# Mutating a nanobody against a TipAS antibiotic-recognition domain

The surface covered by this nanobody was largely helical, with exposed leucine, valine and alanine side chains lying among charged ones, many of them acidic. It belonged to a TipAS antibiotic-recognition domain-containing protein from Actinomycetes. All structures and binding effects described here were computed rather than measured, with a model's score for the interface serving to compare designs.

Target sequence: MDEVSLYLDLVERVLREDPQQREGQAHMNALQRQWPDLAKQIAGTDLDPFSLDHRLPVYLAWVERQLGSSGSPADR

Starting nanobody sequence: QLQLVESGGGLVQAGGSMRLSCAASRNTRLFEMGWHRQAPGKQRELVAKIYLITPDYADSVKGRFTISRDNTKNTVYLQMNSLKVEDTAVYYCAAIHKTTGEEYWGQGTQVTVSS

Predicted structure:
């Protein structure tokens, strides 16, 4: 199961729940909902797109790195 | 190496409708997908774009055109209603990767609106 795909599904759900929210807001709300520790790491930093949609490219690259490699089962 | 193939263009009378399709060679969920058009002698202009489920439109087409996507088919659509002669152009599908900014373009499909 691809965690990036699950994340994007959640973003789409968040957008459907409130279509008037900003895209960066929807992305952070989705991250907070399912990966709150990751959201905590970046809230208020230069990666945080909540109020600044222009940060979405750098935010998404970071999310892909977190979920693309660390979303797998624990490495043992 | 994303390939985009447009289809659905042709000749239509003013006031008519037409649907364009853009089939992508792979998953486009991290891409902003869009339609641009270029009339003879004019600069290419954005018509509509969509990222995830959120569309955005040029003022000249709002209320007449609808962009949508089907992720199961890797396909983006442009439903064009109430067509005007000034909508005559070559329509291009574009994909812009949200993290890298890389752009991919289709070959274009001609839309001709006759009065």
């Amino acid at each position: 199961m691809d965690e990036v795909s699950l994340y994007l599904d959640l973003v789409e759900r968040v957008l459907r729940e409130d279509p008037q929210q900003r895209e960066g807001q929807a992305h952070m709300n989705a991250l907070q909902r399912q990966w709150p520790d990751l959201a905590k790491q970046i809230a208020g930093t230069d990666l945080d797109p909540f109020s600044l949609d222009h940060r979405l490219p750098v935010y998404l690259a970071w999310v892909e790195r977190q979920l693309g490699s660390s979303g797998s089962p624990a490495d043992r | 190496q994303l390939q985009l193939v447009e289809s659905g263009g042709g000749l239509v009378q003013a006031g008519g409708s037409m649907r364009l399709s853009c089939a992508a060679s792979r998953n486009t969920r991290l891409f902003e997908m869009g339609w641009h058009r270029q009339a003879p002698g004019k600069q290419r202009e954005l018509v509509a774009k969509i990222y995830l489920i959120t569309p955005d439109y040029a003022d000249s087409v709002k209320g007449r055109f609808t962009i949508s996507r089907d992720n199961t088919k890797n396909t983006v659509y442009l439903q064009m209603n109430s067509l005007k002669v000034e909508d005559t152009a070559v329509y291009y599908c574009a994909a812009i990767h949200k993290t890298t900014g890389e752009e991919y373009w289709g070959q274009g499909t001609q839309v001709t609106v006759s009065s």

Residues are numbered sequentially along each chain, without an antibody numbering scheme.

In the starting model, all three of the nanobody's complementarity-determining regions (CDRs) reached the target. In CDR1, Arg29 rested against target Leu8 and formed salt bridges with Asp9 and Glu12, while binder Leu30 lay against target Leu8 and Glu64. In CDR2, Tyr51 met target His27, Leu52 met target Val11 and Glu12, and Ile53 covered target Glu12, Leu15 and Arg16. From CDR3, Thr99 sat on target Leu60 and Ala61. Each candidate was a mutation of the nanobody, made in the best design so far and compared with it.

## Candidate 1: I53V

Shortening Ile53 to valine in CDR2 was predicted to impair binding. Valine kept the same partners on the target helix, Glu12, Leu15 and Arg16, but it has one carbon fewer. It probably filled the space against the leucine and the aliphatic stems of the charged residues less completely. Ile53 was retained.

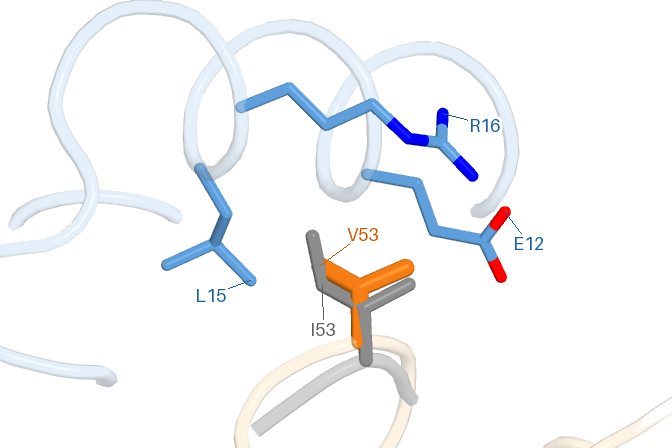
Close-up of I53V, with the old side chain in gray, the new one in orange, and target Glu12, Leu15 and Arg16 in blue. Dashes in these pictures mark polar contacts in a single prediction; a bond that most other predictions lack is treated as absent in the text.

## Candidate 2: K98N

With asparagine replacing Lys98 in CDR3, the modelled interface deteriorated sharply. The lysine had only grazed target Glu23, Pro57 and Leu60, yet the mutant could not be placed on the target with confidence. Such light contacts did not explain so large an effect, although a positive charge near Glu23 may have mattered. The mutation was discarded.

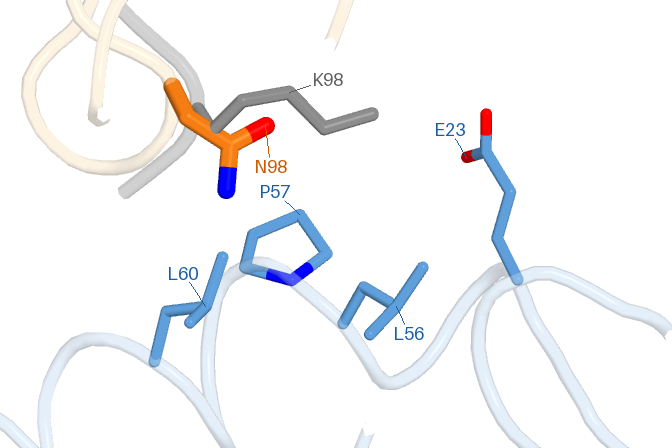
The K98N site with target Glu23, Leu56, Pro57 and Leu60.

## Candidate 3: K98Y

Tyrosine at the same position was also far inferior by the score. No reliable binding geometry emerged, so its contacts could not be read. An aromatic ring might in principle have lain against target Pro57 or Leu60, but extra bulk apparently could not substitute for lysine's flexible chain and charged tip. Lys98 stayed.

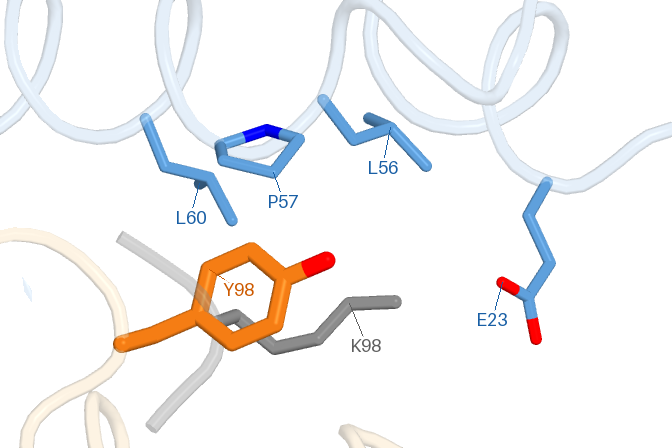
K98Y shown beside target Glu23, Leu56, Pro57 and Leu60.

## Candidate 4: L30F

Exchanging Leu30 in CDR1 for phenylalanine was expected to hurt binding badly. Leucine had fitted against target Leu8 and Glu64, whereas the mutant's placement was uncertain. Both side chains are hydrophobic, which suggested a problem of size or shape, with the rigid ring fitting poorly between these helical residues. The starting sequence remained the best design so far.

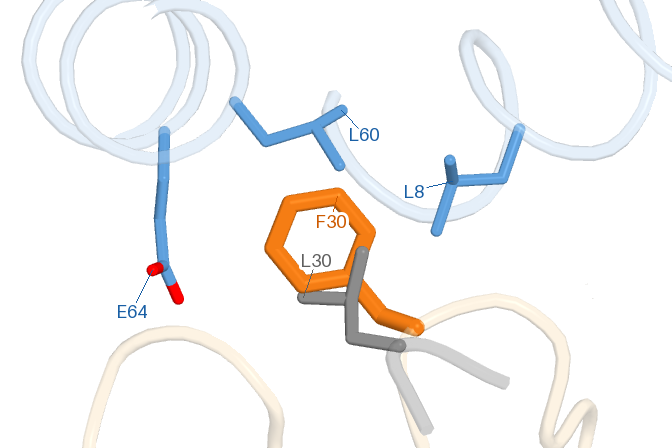
L30F among target Leu8, Leu60 and Glu64.

## Candidate 5: K98D

Reversing the charge of Lys98 with aspartate was predicted to be strongly deleterious. The model again produced no trustworthy complex. Repulsion from target Glu23 was plausible, but it could not account for the neutral asparagine and tyrosine. The simpler inference was that all three mutations removed a useful long, positive side chain, and the lysine was kept.

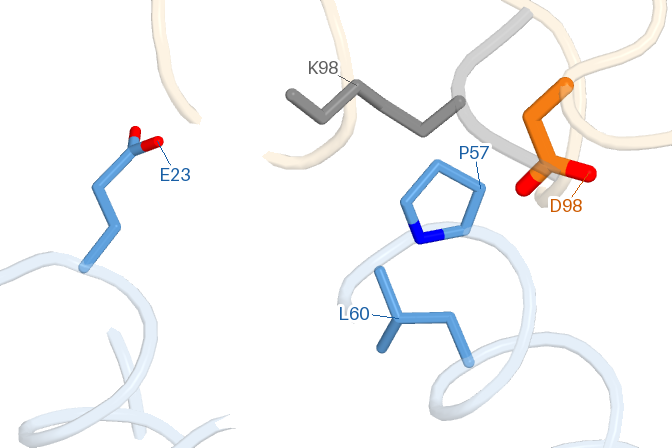
Close-up of K98D with target Glu23, Pro57 and Leu60.

## Candidate 6: H97D

Aspartate in place of His97 in CDR3 was predicted to improve binding. Neither residue made a persistent contact with the target. The visible change lay in CDR1, where Leu30 left target Glu64 and settled against target Leu60, a more natural partner for a hydrophobic side chain. The mutation may have altered the loop or the seating of the nanobody, but local contacts offered no explanation. H97D was carried forward.

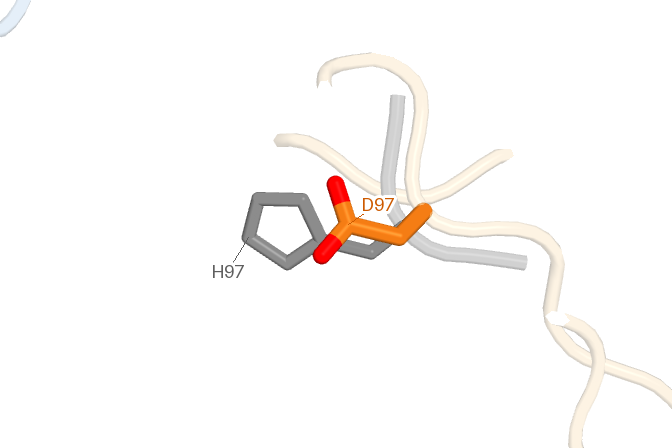
The H97D site, with no target residue near enough to be drawn.

## Candidate 7: L52H

When Leu52 in CDR2 became histidine, the design was far inferior by the score to its H97D parent. Leucine had lain against target Val11 and Glu12, and the histidine variant gave no dependable arrangement to inspect. A polar ring was probably a poor replacement for an aliphatic side chain next to valine. Leu52 was retained.

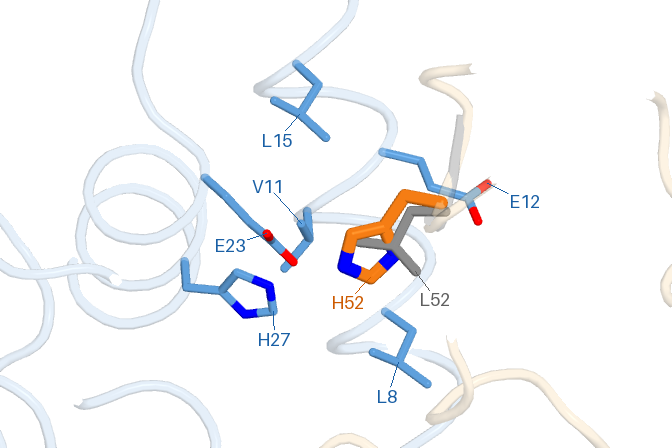
L52H with target Leu8, Val11, Glu12, Leu15, Glu23 and His27.

## Candidate 8: T54R

The modelled interface improved when Thr54 in CDR2 became arginine. Threonine had only brushed target Leu15. Arginine reached the loop beyond that helix and formed hydrogen bonds to the backbone of target Pro19 and Gln21.

Loops often expose carbonyl oxygens that a helix would use in its own hydrogen bonds. Arginine's length and hydrogen-donating tip likely let it reach acceptors that were too distant for threonine. T54R joined H97D in the best design so far.

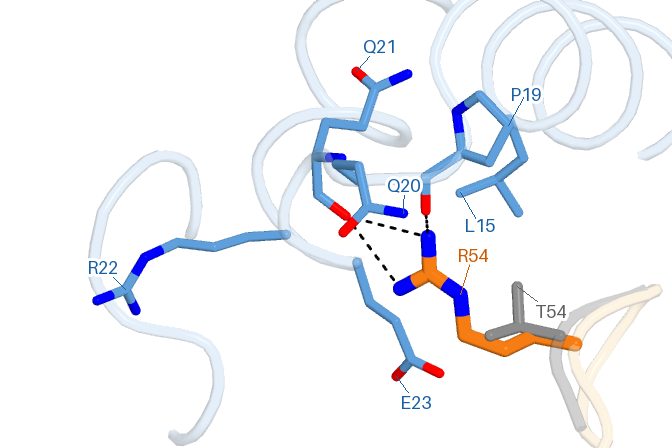
T54R beside target Leu15 and the stretch from Pro19 to Glu23.

## Candidate 9: T99I

Replacing Thr99 in CDR3 with isoleucine was predicted to be beneficial. The new side chain kept threonine's contacts with target Leu60 and Ala61 and also met target Arg76. Isoleucine branches like threonine but is larger and lacks the hydroxyl, which probably suited this nonpolar patch.

Other binder residues engaged target Arg76 as well: Arg26 hydrogen-bonded to its backbone, and the previously introduced Asp97 formed a salt bridge with it. The benefit may therefore have come from both packing and polar interactions. T99I was carried forward with H97D and T54R.

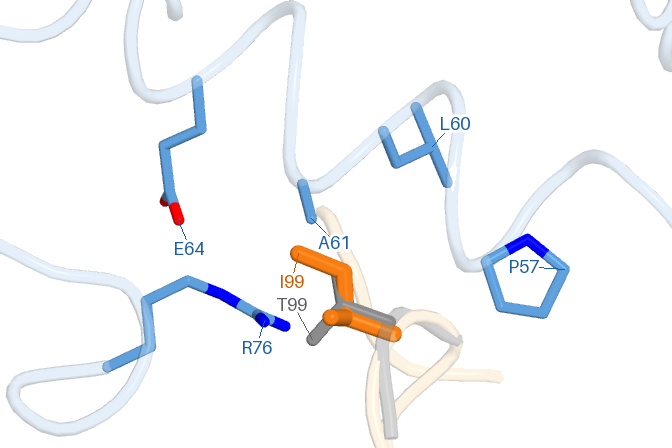
T99I with target Pro57, Leu60, Ala61, Glu64 and Arg76.

## Candidate 10: L52H

Histidine at position 52, now tested in the triple mutant, was again expected to hurt binding severely. This time there was a complex to examine. Leu52 had come to rest on target Val11 and Leu15, and histidine kept those partners while adding a hydrogen bond to target His27.

Elsewhere, interactions present in the parent disappeared. Binder Tyr51 lost its own hydrogen bond to target His27, binder Lys98 its salt bridge with target Glu23, and binder Arg26 its bond to the backbone of target Arg76. Histidine may have competed with Tyr51 and shifted the nanobody, so that the new hydrogen bond cost more than it supplied. The leucine stayed.

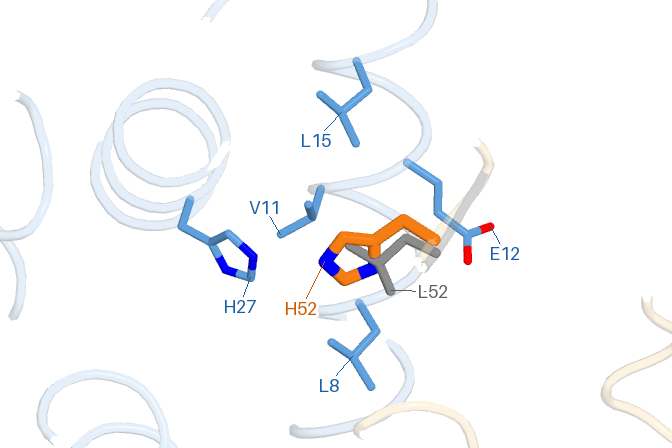
Close-up of L52H with target Leu8, Val11, Glu12, Leu15 and His27.

## Candidate 11: I53H

Mutating Ile53 to histidine was predicted to impair binding greatly. Isoleucine had spanned target Glu12, Leu15 and Arg16, but the mutant found no convincing position on the target. Together with the valine result, this suggested that the site needed a nonpolar side chain of sufficient size, despite the charges flanking it. The mutation was dropped.

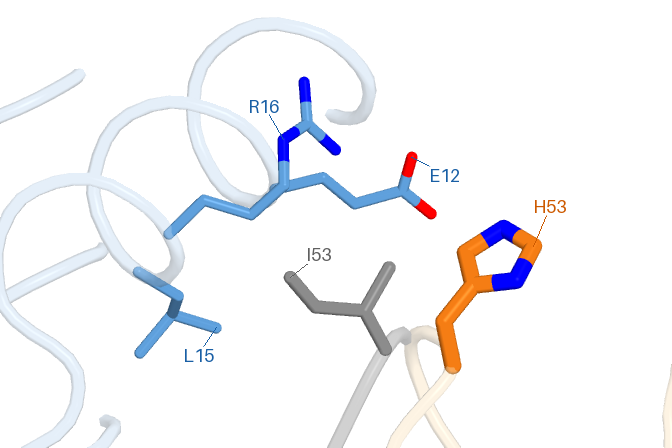
I53H next to target Glu12, Leu15 and Arg16.

## Candidate 12: L30H

The modelled interface deteriorated markedly with histidine at position 30. In the parent, binder Leu30 nestled against target Leu8 and Leu60, while the mutant complex was too uncertain to interpret. Like phenylalanine, histidine brought a flat ring to this site, and its polarity probably added to the mismatch. Leu30 was kept.

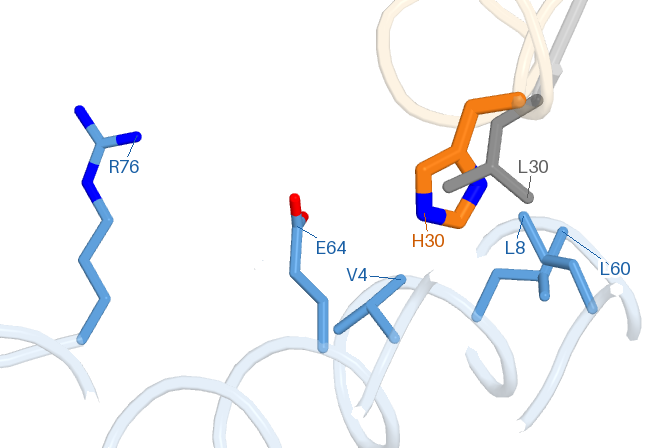
L30H with target Val4, Leu8, Leu60, Glu64 and Arg76.

## Candidate 13: L30I

Changing Leu30 to its isomer, isoleucine, was predicted to be highly deleterious. Packing against target Leu8 and Leu60 gave way to a glancing contact with Glu64. Binder Arg26 and Asp97 also lost their polar interactions with target Arg76, and binder Tyr51 lost its hydrogen bond to target His27.

The isomers have the same size and similar hydrophobicity, but isoleucine branches closer to the backbone. Shape was therefore the likely cause, with a local misfit disturbing distant contacts. The best design so far was unchanged.

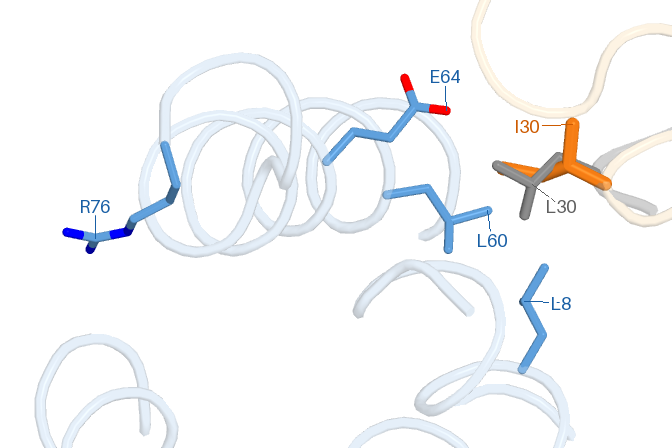
L30I shown with target Leu8, Leu60, Glu64 and Arg76.

## Candidate 14: R54H

Histidine at position 54 was inferior to arginine by the score. The hydrogen bonds to the backbone of target Pro19 and Gln21 vanished, leaving only a faint contact with Pro19, and binder Asp97 lost its salt bridge with target Arg76. Histidine can donate a hydrogen bond but, like the original threonine, seemed too short to engage this loop. Arg54 remained.

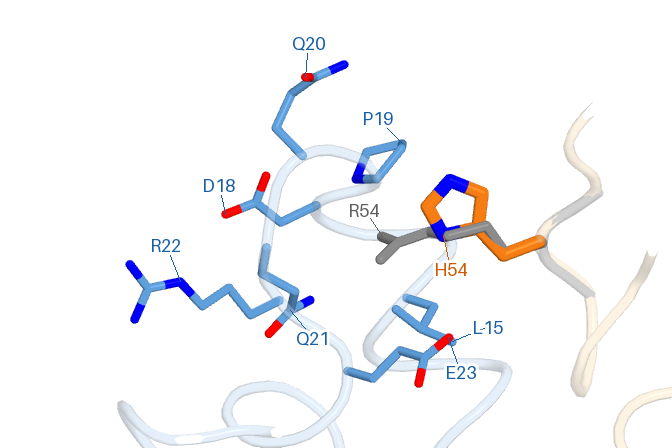
R54H beside target Leu15 and the stretch from Asp18 to Glu23.

## Candidate 15: L30E

Glutamate in place of Leu30 was expected to hurt binding substantially. The model could not settle on a bound arrangement. In the parent's geometry, a carboxylate would have sat against target Leu8 and Leu60 and near Glu64, probably losing hydration while facing a like charge. As with the other mutations here, leucine's particular fit was presumably lost too. The candidate was set aside.

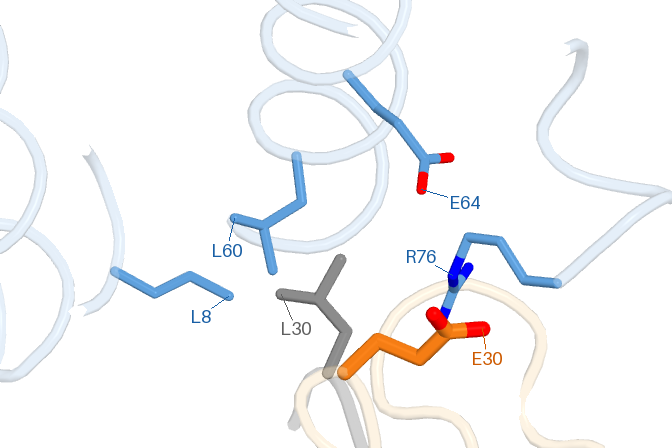
L30E laid onto the earlier design's pose, with target Leu8, Leu60, Glu64 and Arg76.

## Candidate 16: R29L

Substituting leucine for Arg29 in CDR1 was predicted to impair binding severely. Arginine had laid its stem against target Leu8 and paired its charge with Asp9 and Glu12, whereas the mutant could not be positioned reliably. Leucine might have preserved the nonpolar contact but could form no salt bridges, which suggested that these helped anchor CDR1. Arg29 was retained.

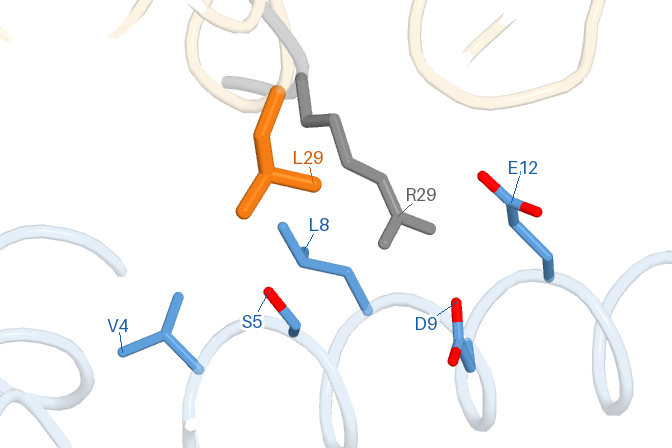
R29L superimposed on the earlier design's pose, with target Val4, Ser5, Leu8, Asp9 and Glu12.

## The design with T54R, H97D and T99I

The best design overall was candidate 9, which combined T54R, H97D and T99I. It was far superior to the starting nanobody by the score, and its interface was predicted with confidence.

Final nanobody sequence: QLQLVESGGGLVQAGGSMRLSCAASRNTRLFEMGWHRQAPGKQRELVAKIYLIRPDYADSVKGRFTISRDNTKNTVYLQMNSLKVEDTAVYYCAAIDKITGEEYWGQGTQVTVSS

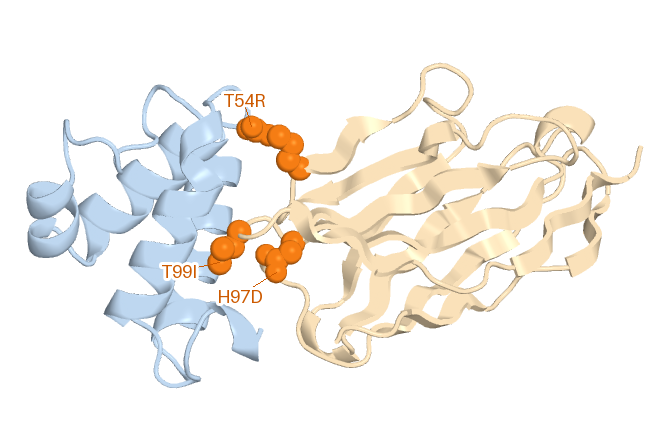
The whole final complex, with the target in pale blue, the nanobody in pale orange, and the side chains that differ from the start as orange spheres.

## What this target wants from a binder

The predictions favored closely fitting aliphatic side chains against the target's helices. Binder Leu30 covered target Leu8 and Leu60, binder Leu52 and Ile53 covered the stretch from target Val11 to Arg16, and binder Ile99 covered target Leu60 and Ala61.

Around this core, they favored long, positive side chains: Arg29 for target Asp9 and Glu12, Lys98 for target Glu23, and Arg54 for the backbone of target Pro19 and Gln21. Aspartate was preferred to histidine at binder position 97, even before it paired with target Arg76. Binder Arg26 and Tyr51 supplied hydrogen bonds to target Arg76 and His27, respectively, but were never mutated, so their importance remained untested.

The predictions argued against rings, an acid or altered branching at position 30, histidine at 52 or 53, shorter side chains at 53 or 54, and removal of the positive charge at 29 or 98. They favored preserving those fits and charges while extending short side chains, as at 54 and 99, toward nearby target groups with matching chemistry.